User: Here is the target, an AsnC family transcriptional regulator from Caldiarchaeum subterraneum: MVKAYVLVSAKPGTSEDIVRFLKEASAIKGVVAADSVFGRYDAIITLEVEDLRTLSQVLYKVIEKIPNVVRTETCIVMFSGNG

And the starting minibinder: SEEEEVRREIERLIRELEREFGGDDEESRRIIRRVKRAAEDEDNDEFDRILDELEARADDPRAERMYDVVLDIAIAVVRKKFYRREARRRRRNQ

Predicted complex (target, then binder):
């Protein structure tokens, strides 16, 4: 099991639309959370997938297809403090 | 429009699915008919069911390839609905 955070930079005013898009794309397994946030990034997407190959598939087929996304940065969890 | 562009993308993907798998067997043709109906109906829940069925047959390389194309179609349908919603929002704000 691989956990990752995708840090999203989006066009101004569109981060809630990104969250709604991901909720509607429920066919895509592995998206455990999508949050519109205030700060350096506009949204944070939490992924939990079986392996790195599946992570790459989700990034390429889903994340890169989200409308209004300008840039993403993916952080793969190496260790979790709670497990 | 963005919605019309995505609609054409969906049509191309469905033709790809038919071209690659339509000659294989009756089960593949049945899946293709379900995909076409789900796309027309914009039925995300049916796409979920189709994808689950294909994933359960992961020992079949053909099912893996079909999954890949069906996934592209499912995501394109969500994008089409998104752009239609955006177009409606723009009209209301003018």
């Amino acid at each position: 099991m691989v956990k990752a955070y995708v840090l999203v930079s989006a066009k101004p005013g569109t981060s809630e639309d990104i969250v709604r898009f991901l909720k509607e794309a429920s066919a895509i397994k592995g998206v455990v959370a999508a949050d519109s946030v205030f700060g350096r990034y506009d949204a944070i997407i939490t992924l939990e997938v079986e392996d790195l190959r599946t992570l790459s598939q989700v990034l390429y087929k889903v994340i890169e297809k989200i409308p209004n996304v300008v840039r993403t940065e993916t952080c793969i969890v190496m260790f979790s403090g709670n497990g | 429009s963005e919605e019309e562009e995505v609609r054409r993308e969906i049509e191309r993907l469905i033709r790809e699915l038919e071209r690659e798998f339509g000659g294989d067997d009756e089960e593949s043709r049945r899946i293709i008919r379900r995909v076409k109906r789900a796309a027309e109906d914009e039925d995300n829940d049916e796409f979920d069911r189709i994808l689950d069925e294909l994933e359960a047959r992961a020992d079949d390389p053909r099912a893996e390839r079909m999954y890949d194309v069906v996934l592209d179609i499912a995501i394109a349908v969500v994008r089409k609905k998104f752009y239609r919603r955006e177009a409606r929002r723009r009209r209301r704000n003018q």

Where do they meet?

Advisor: The binder's fourth helix lies across target Phe21, Ile28, Val62 and Pro67, a nonpolar strip bordered by Asp17, Glu24 and Lys61. Its third helix meets the target loop from Ala25 to Lys29. All structures and effects here are computed, not measured. Each variant is compared with the reference, the best design so far.

User: How would binding shift if the binder took on Asp52His and Glu86Pro?

Advisor: It would likely weaken greatly. Asp52's salt bridge to target Lys29 and Glu86's hydrogen bond to target Asn68 disappear. Proline may also distort the fourth helix, but the two effects cannot be separated.

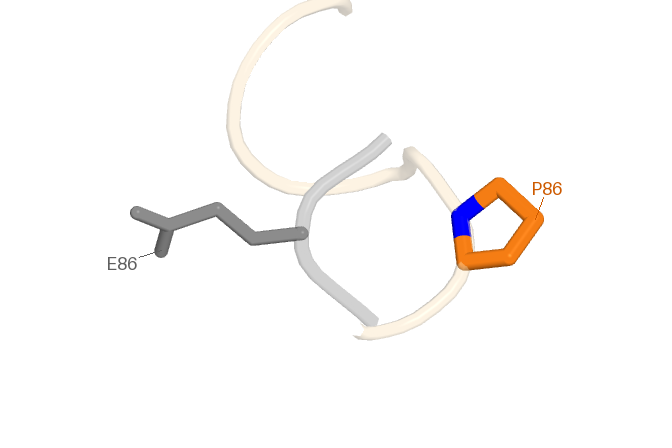
Glu86Pro, with the old binder laid onto the new pose and no target residue near enough to draw; close-ups show old side chains gray, new ones orange and target residues blue. Only one of the repeated predictions is pictured each time, with dashes for its possible hydrogen bonds; the text counts only contacts that most of the models share.

User: So if I introduce Arg79Lys, does binding go down?

Advisor: Yes, it is predicted to drop. Lysine still rests against target Phe21, but binder Ile75 loses target Val62. Arginine's broader tip may seat the helix better.

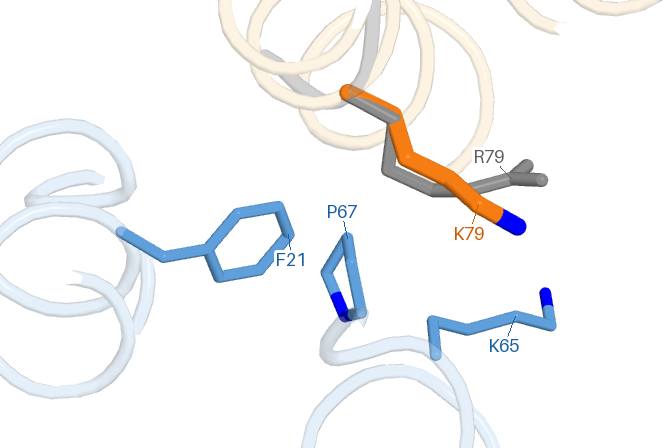
Arg79Lys with target Phe21, Lys65 and Pro67.

User: What is your best estimate for Asp48Asn with Phe82Arg?

Advisor: Much weaker binding, by this estimate. No reliable complex emerges. In the reference, Asp48 hydrogen-bonds to target Ser26 and Ala27, while Phe82 covers target Asp17, Phe21 and Pro67. Either substitution could be responsible.

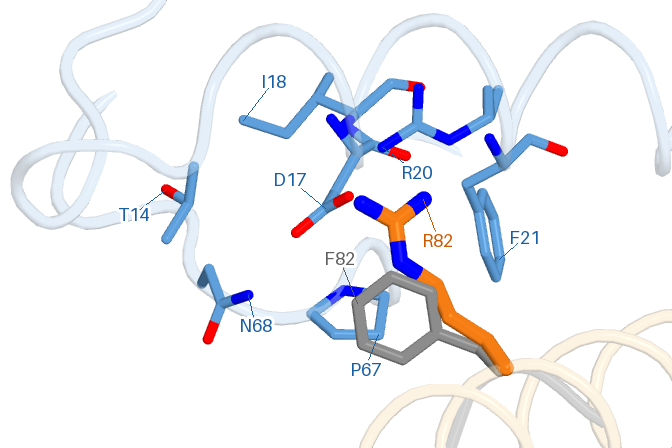
Phe82Arg laid onto the earlier pose, near target Asp17, Phe21 and Pro67.

User: How would binding shift with Asp72Glu?

Advisor: It would probably not shift. The longer acid keeps both the packing and the salt bridge with target Lys61. The starting design remains the reference.

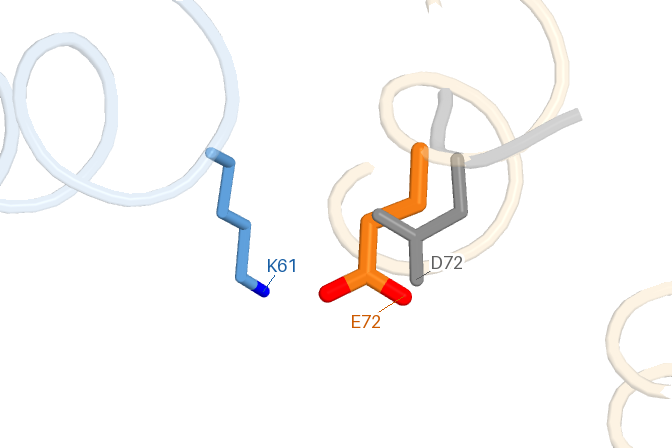
Asp72Glu with target Lys61.

User: Does Ile75Thr lower binding?

Advisor: Yes, sharply, in the prediction. Isoleucine nestles against target Ile28, Val62 and Lys65. Threonine keeps only Lys65 of these and hydrogen-bonds to the target Lys61 backbone, apparently poor compensation in a greasy spot. Binder Asp48 also loses its hydrogen bonds.

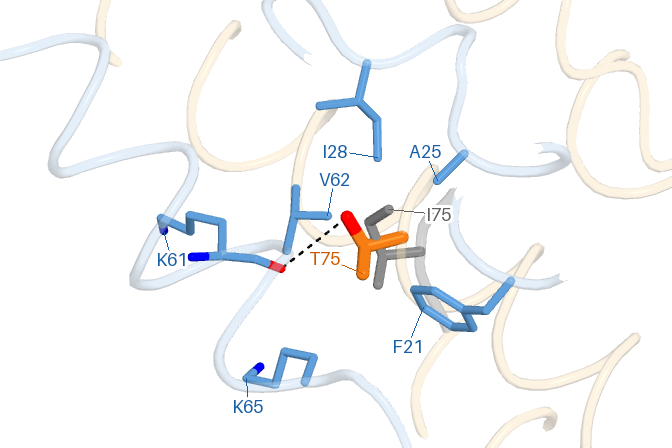
Ile75Thr with target Ile28, Lys61, Val62 and Lys65.

User: Would Leu71Trp with Asp72Lys strengthen, weaken or preserve binding?

Advisor: Weaken it greatly, by this estimate, leaving no dependable pose. Tryptophan may crowd leucine's place against target Ile28 and Lys61, and lysine puts a positive charge where Asp72 paired with Lys61. Neither is tested alone.

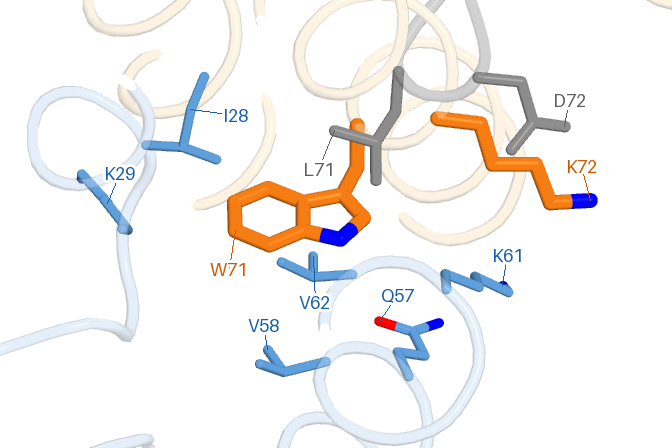
Leu71Trp and Asp72Lys with target Ile28, Lys29 and Lys61.

User: How would binding change with Leu71Tyr and Arg79Ser?

Advisor: It would likely fall a long way. Tyrosine adds contacts with target Lys29 and Val58, but serine only grazes target Phe21, where arginine lay. Binder Tyr83 also leaves target Pro67, and Asp48's hydrogen bonds go. More contacts at one position need not improve the whole fit.

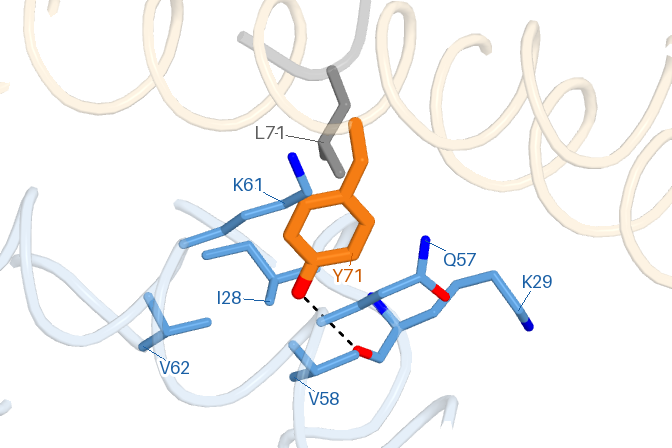
Leu71Tyr with target Ile28, Lys29, Val58 and Lys61.

User: If I introduce Tyr67Glu, does binding go down?

Advisor: No, it is expected to hold steady. The tyrosine only brushes target Gln57 and glutamate makes no lasting contact, so there seems little to lose.

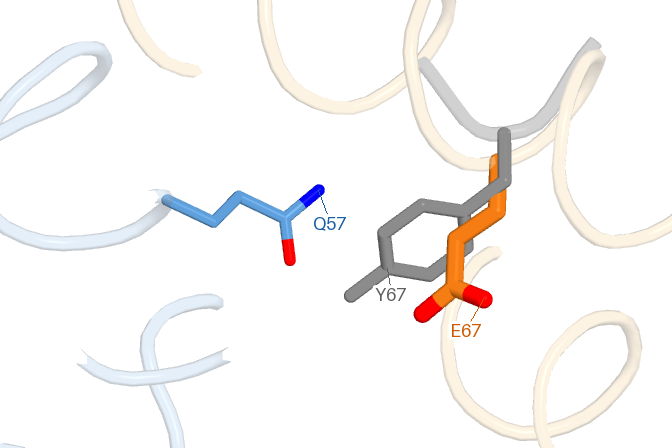
Tyr67Glu with target Gln57.

User: Could you estimate the effect of Asp48Ala with Val78Ala?

Advisor: Binding weakens, by this estimate. Ala48 still touches target Ala27 but forfeits the hydrogen bonds to that loop. Ala78 keeps target Phe21 and Ala25 but no longer reaches Glu24. Either loss could matter.

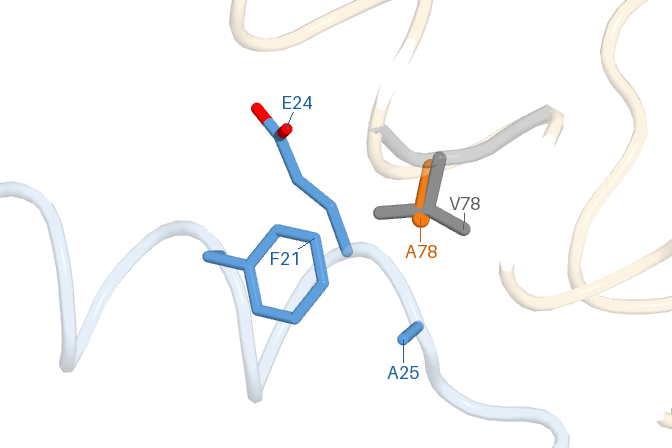
Val78Ala with target Phe21, Glu24 and Ala25.

User: What would Phe82Pro do to binding?

Advisor: It would likely weaken it severely. The ring that covered target Asp17, Phe21 and Pro67 is gone, and the binder docks differently, with proline just skimming target Asn68 and Val69. Lacking a backbone NH, proline may also disrupt the helix.

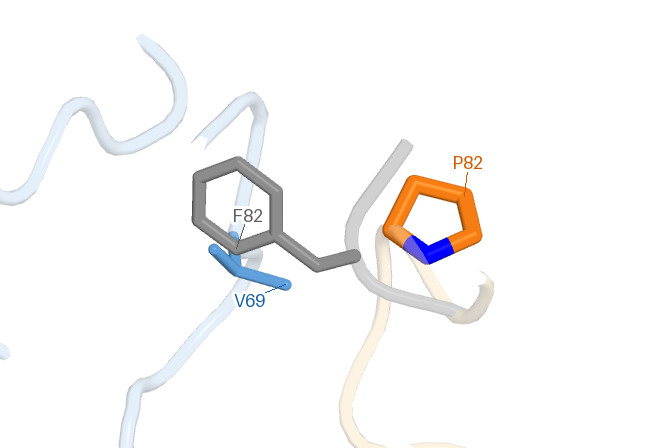
Phe82Pro near target Val69, with the old binder laid onto the new pose.

User: Does binding drop with Arg85Met and Glu86Gly?

Advisor: Yes, a drop is predicted. Arg85's salt bridge to target Glu24 and Glu86's hydrogen bond to target Asn68 vanish, and neither replacement makes a steady contact. Flexible glycine may loosen the helix too.

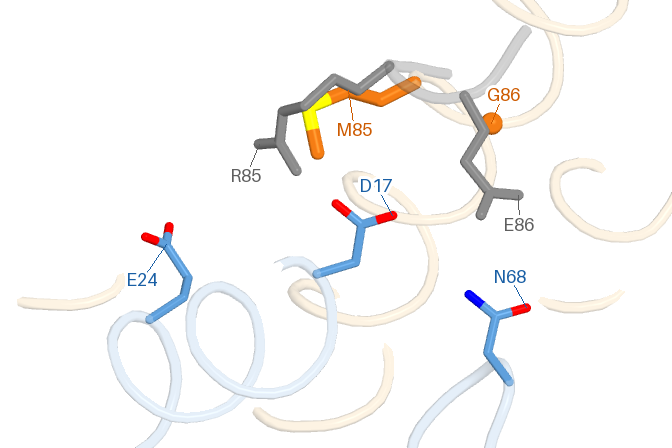
Arg85Met and Glu86Gly with target Asp17, Glu24 and Asn68.

User: Does Asp68Gln strengthen, weaken or preserve binding?

Advisor: Preserves it, by this estimate. Hydrogen bonds to target Gln57 and Lys61 replace the salt bridge to Lys61, apparently an even trade. The reference is unchanged.

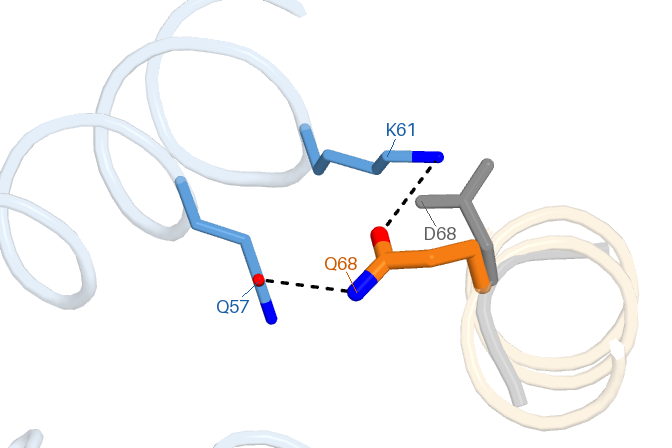
Asp68Gln with target Gln57 and Lys61.

User: How would binding shift with Phe82Arg alone?

Advisor: It would likely weaken greatly, again with no trustworthy pose. This substitution is therefore enough to explain the result of its pairing with Asp48Asn. A charged, flexible side chain seems a poor substitute for a ring against target Phe21 and Pro67.

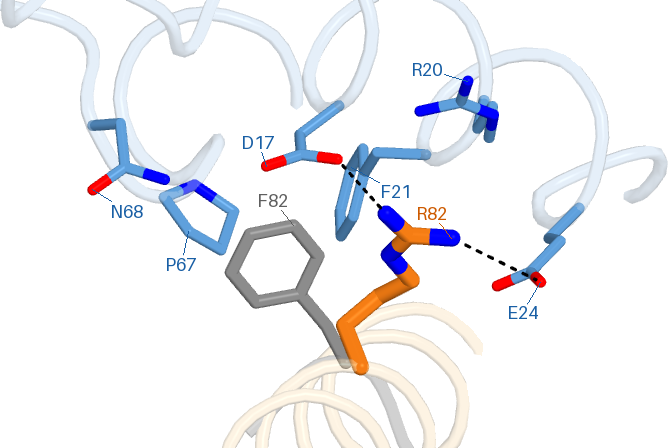
Phe82Arg with target Asp17, Arg20, Phe21 and Pro67.

User: If I introduce Val78Leu, does binding go down?

Advisor: No, it is modelled as holding steady. Leucine touches the same target residues as valine, Phe21, Glu24 and Ala25, so there appears to be room for an extra carbon. Valine stays in the reference.

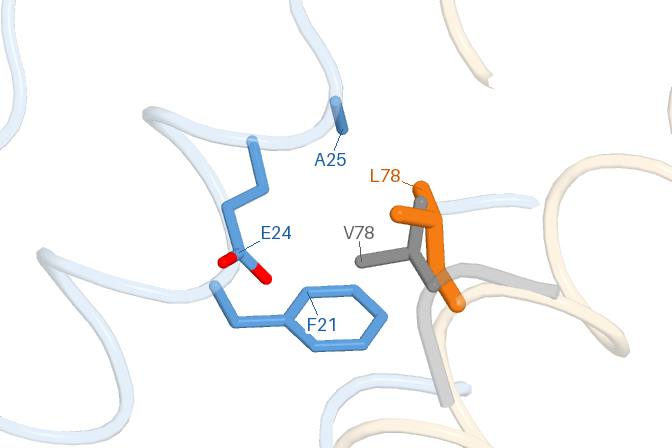
Val78Leu with target Phe21, Glu24 and Ala25.

User: What is your estimate for Ile75Ala?

Advisor: Binding weakens, by this estimate. Alanine keeps target Val62 but loses Ile28 and Lys65, and binder Asn44 and Asp48 lose their hydrogen bonds. Threonine fared worse still, suggesting that polarity here costs something beyond lost bulk.

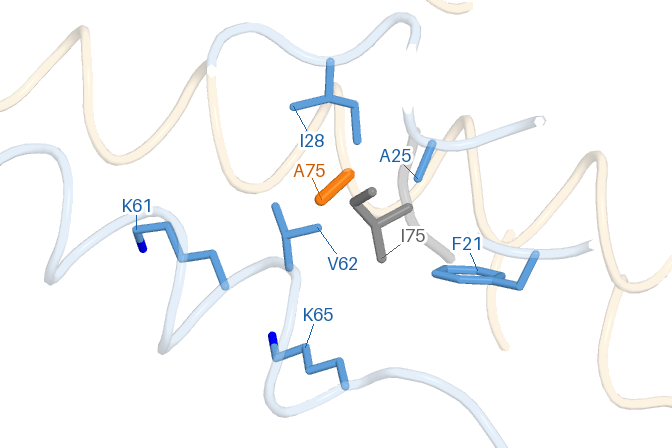
Ile75Ala with target Ile28, Val62 and Lys65.

User: How would binding shift with Asp48Ala and Lys81Arg?

Advisor: It would probably strengthen, so this variant becomes the reference. Arg81 keeps lysine's salt bridge to target Glu24. Ala48 gives up its hydrogen bonds, but binder Asp45 now bonds to target Ser26, binder Leu51 meets target Ala27, and binder Arg85 leans on target Arg20. Neither substitution can be credited alone.

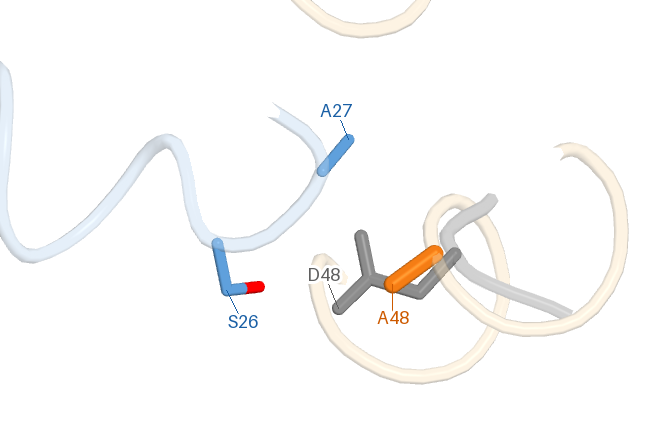
Asp48Ala with target Ser26 and Ala27.

User: If I add Asp68Ser to that, does binding go down?

Advisor: No, it is predicted to stay level. Serine hydrogen-bonds to target Lys61 in place of the salt bridge. As with glutamine, the charge seems dispensable, though the reference keeps Asp68.

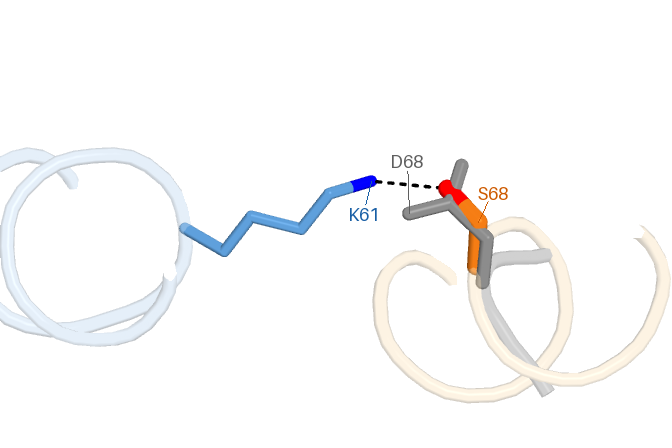
Asp68Ser with target Lys61.

User: Does Val78Ala on this reference strengthen, weaken or preserve binding?

Advisor: Weakens it greatly, by this estimate. Alanine again falls short of target Glu24, and binder Arg81 loses its salt bridge to that residue. Valine's bulk may help position the neighboring charged pair.

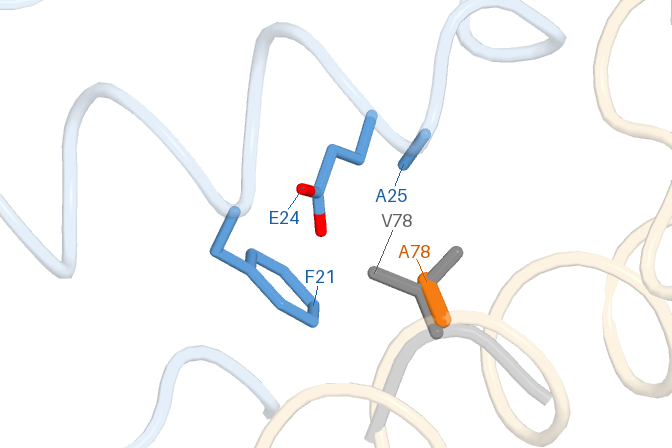
Val78Ala with target Phe21, Glu24 and Ala25.

User: How would binding shift with Glu86Phe?

Advisor: It would probably strengthen, and the substitution is carried forward. In the reference, glutamate scarcely reaches target Asn68, whereas phenylalanine lies against target Asp17 and Pro67. It plausibly extends the nonpolar patch while removing an acid near Asp17. Elsewhere, binder Glu64 gains a salt bridge to target Arg53, while binder Asp68 loses its bridge to target Lys61.

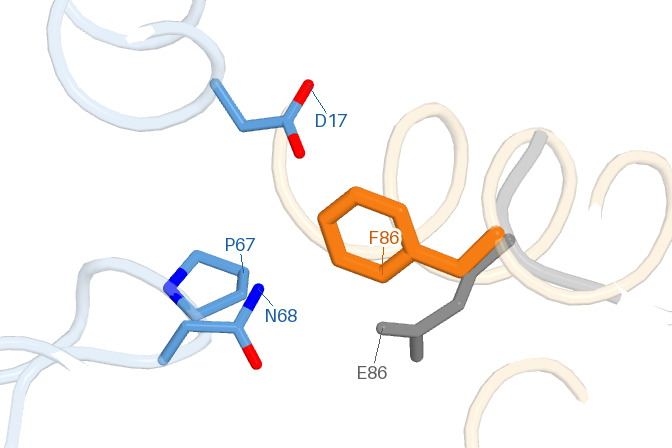
Glu86Phe with target Asp17, Pro67 and Asn68.

User: Which design is best overall?

Advisor: The one carrying Asp48Ala, Lys81Arg and Glu86Phe, which has a confidently modelled interface and is predicted to bind far better than the start: SEEEEVRREIERLIRELEREFGGDDEESRRIIRRVKRAAEDEDNDEFARILDELEARADDPRAERMYDVVLDIAIAVVRKRFYRRFARRRRRNQ

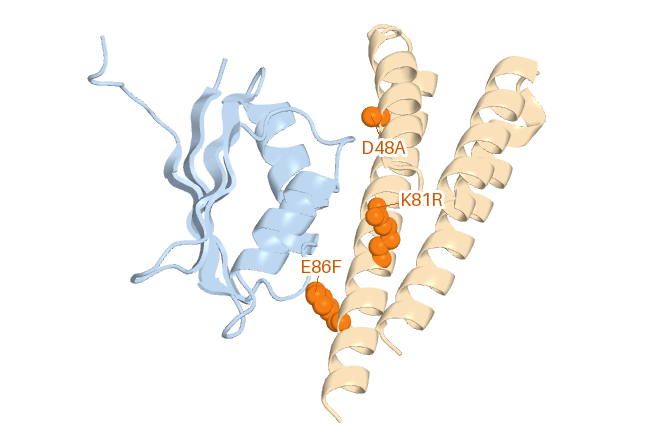
The final complex, with the target pale blue, the binder pale orange and side chains that differ from the start as orange spheres.

User: What does this target want from a binder?

Advisor: The predictions favor a nonpolar face on the binder's fourth helix: Ile75 against target Ile28 and Val62, valine or leucine at 78 against target Phe21 and Ala25, and phenylalanines at 82 and 86 over the patch around target Phe21, Asp17 and Pro67. Arginine suits binder position 79 better than lysine.

Around that face, the best design pairs opposite charges, though these pairs are less directly tested. Binder Arg81 and Arg85 meet target Glu24, Arg89 meets target Asp17, Asp52 meets target Lys29, and an acid at 72 meets target Lys61. Binder positions 67 and 68 tolerate the polar replacements tried.

The predictions disfavor a small or polar residue at 75, alanine at 78, and arginine or proline at 82. Large rings at 71 and proline or glycine at 86 also look risky, but appear only alongside other substitutions.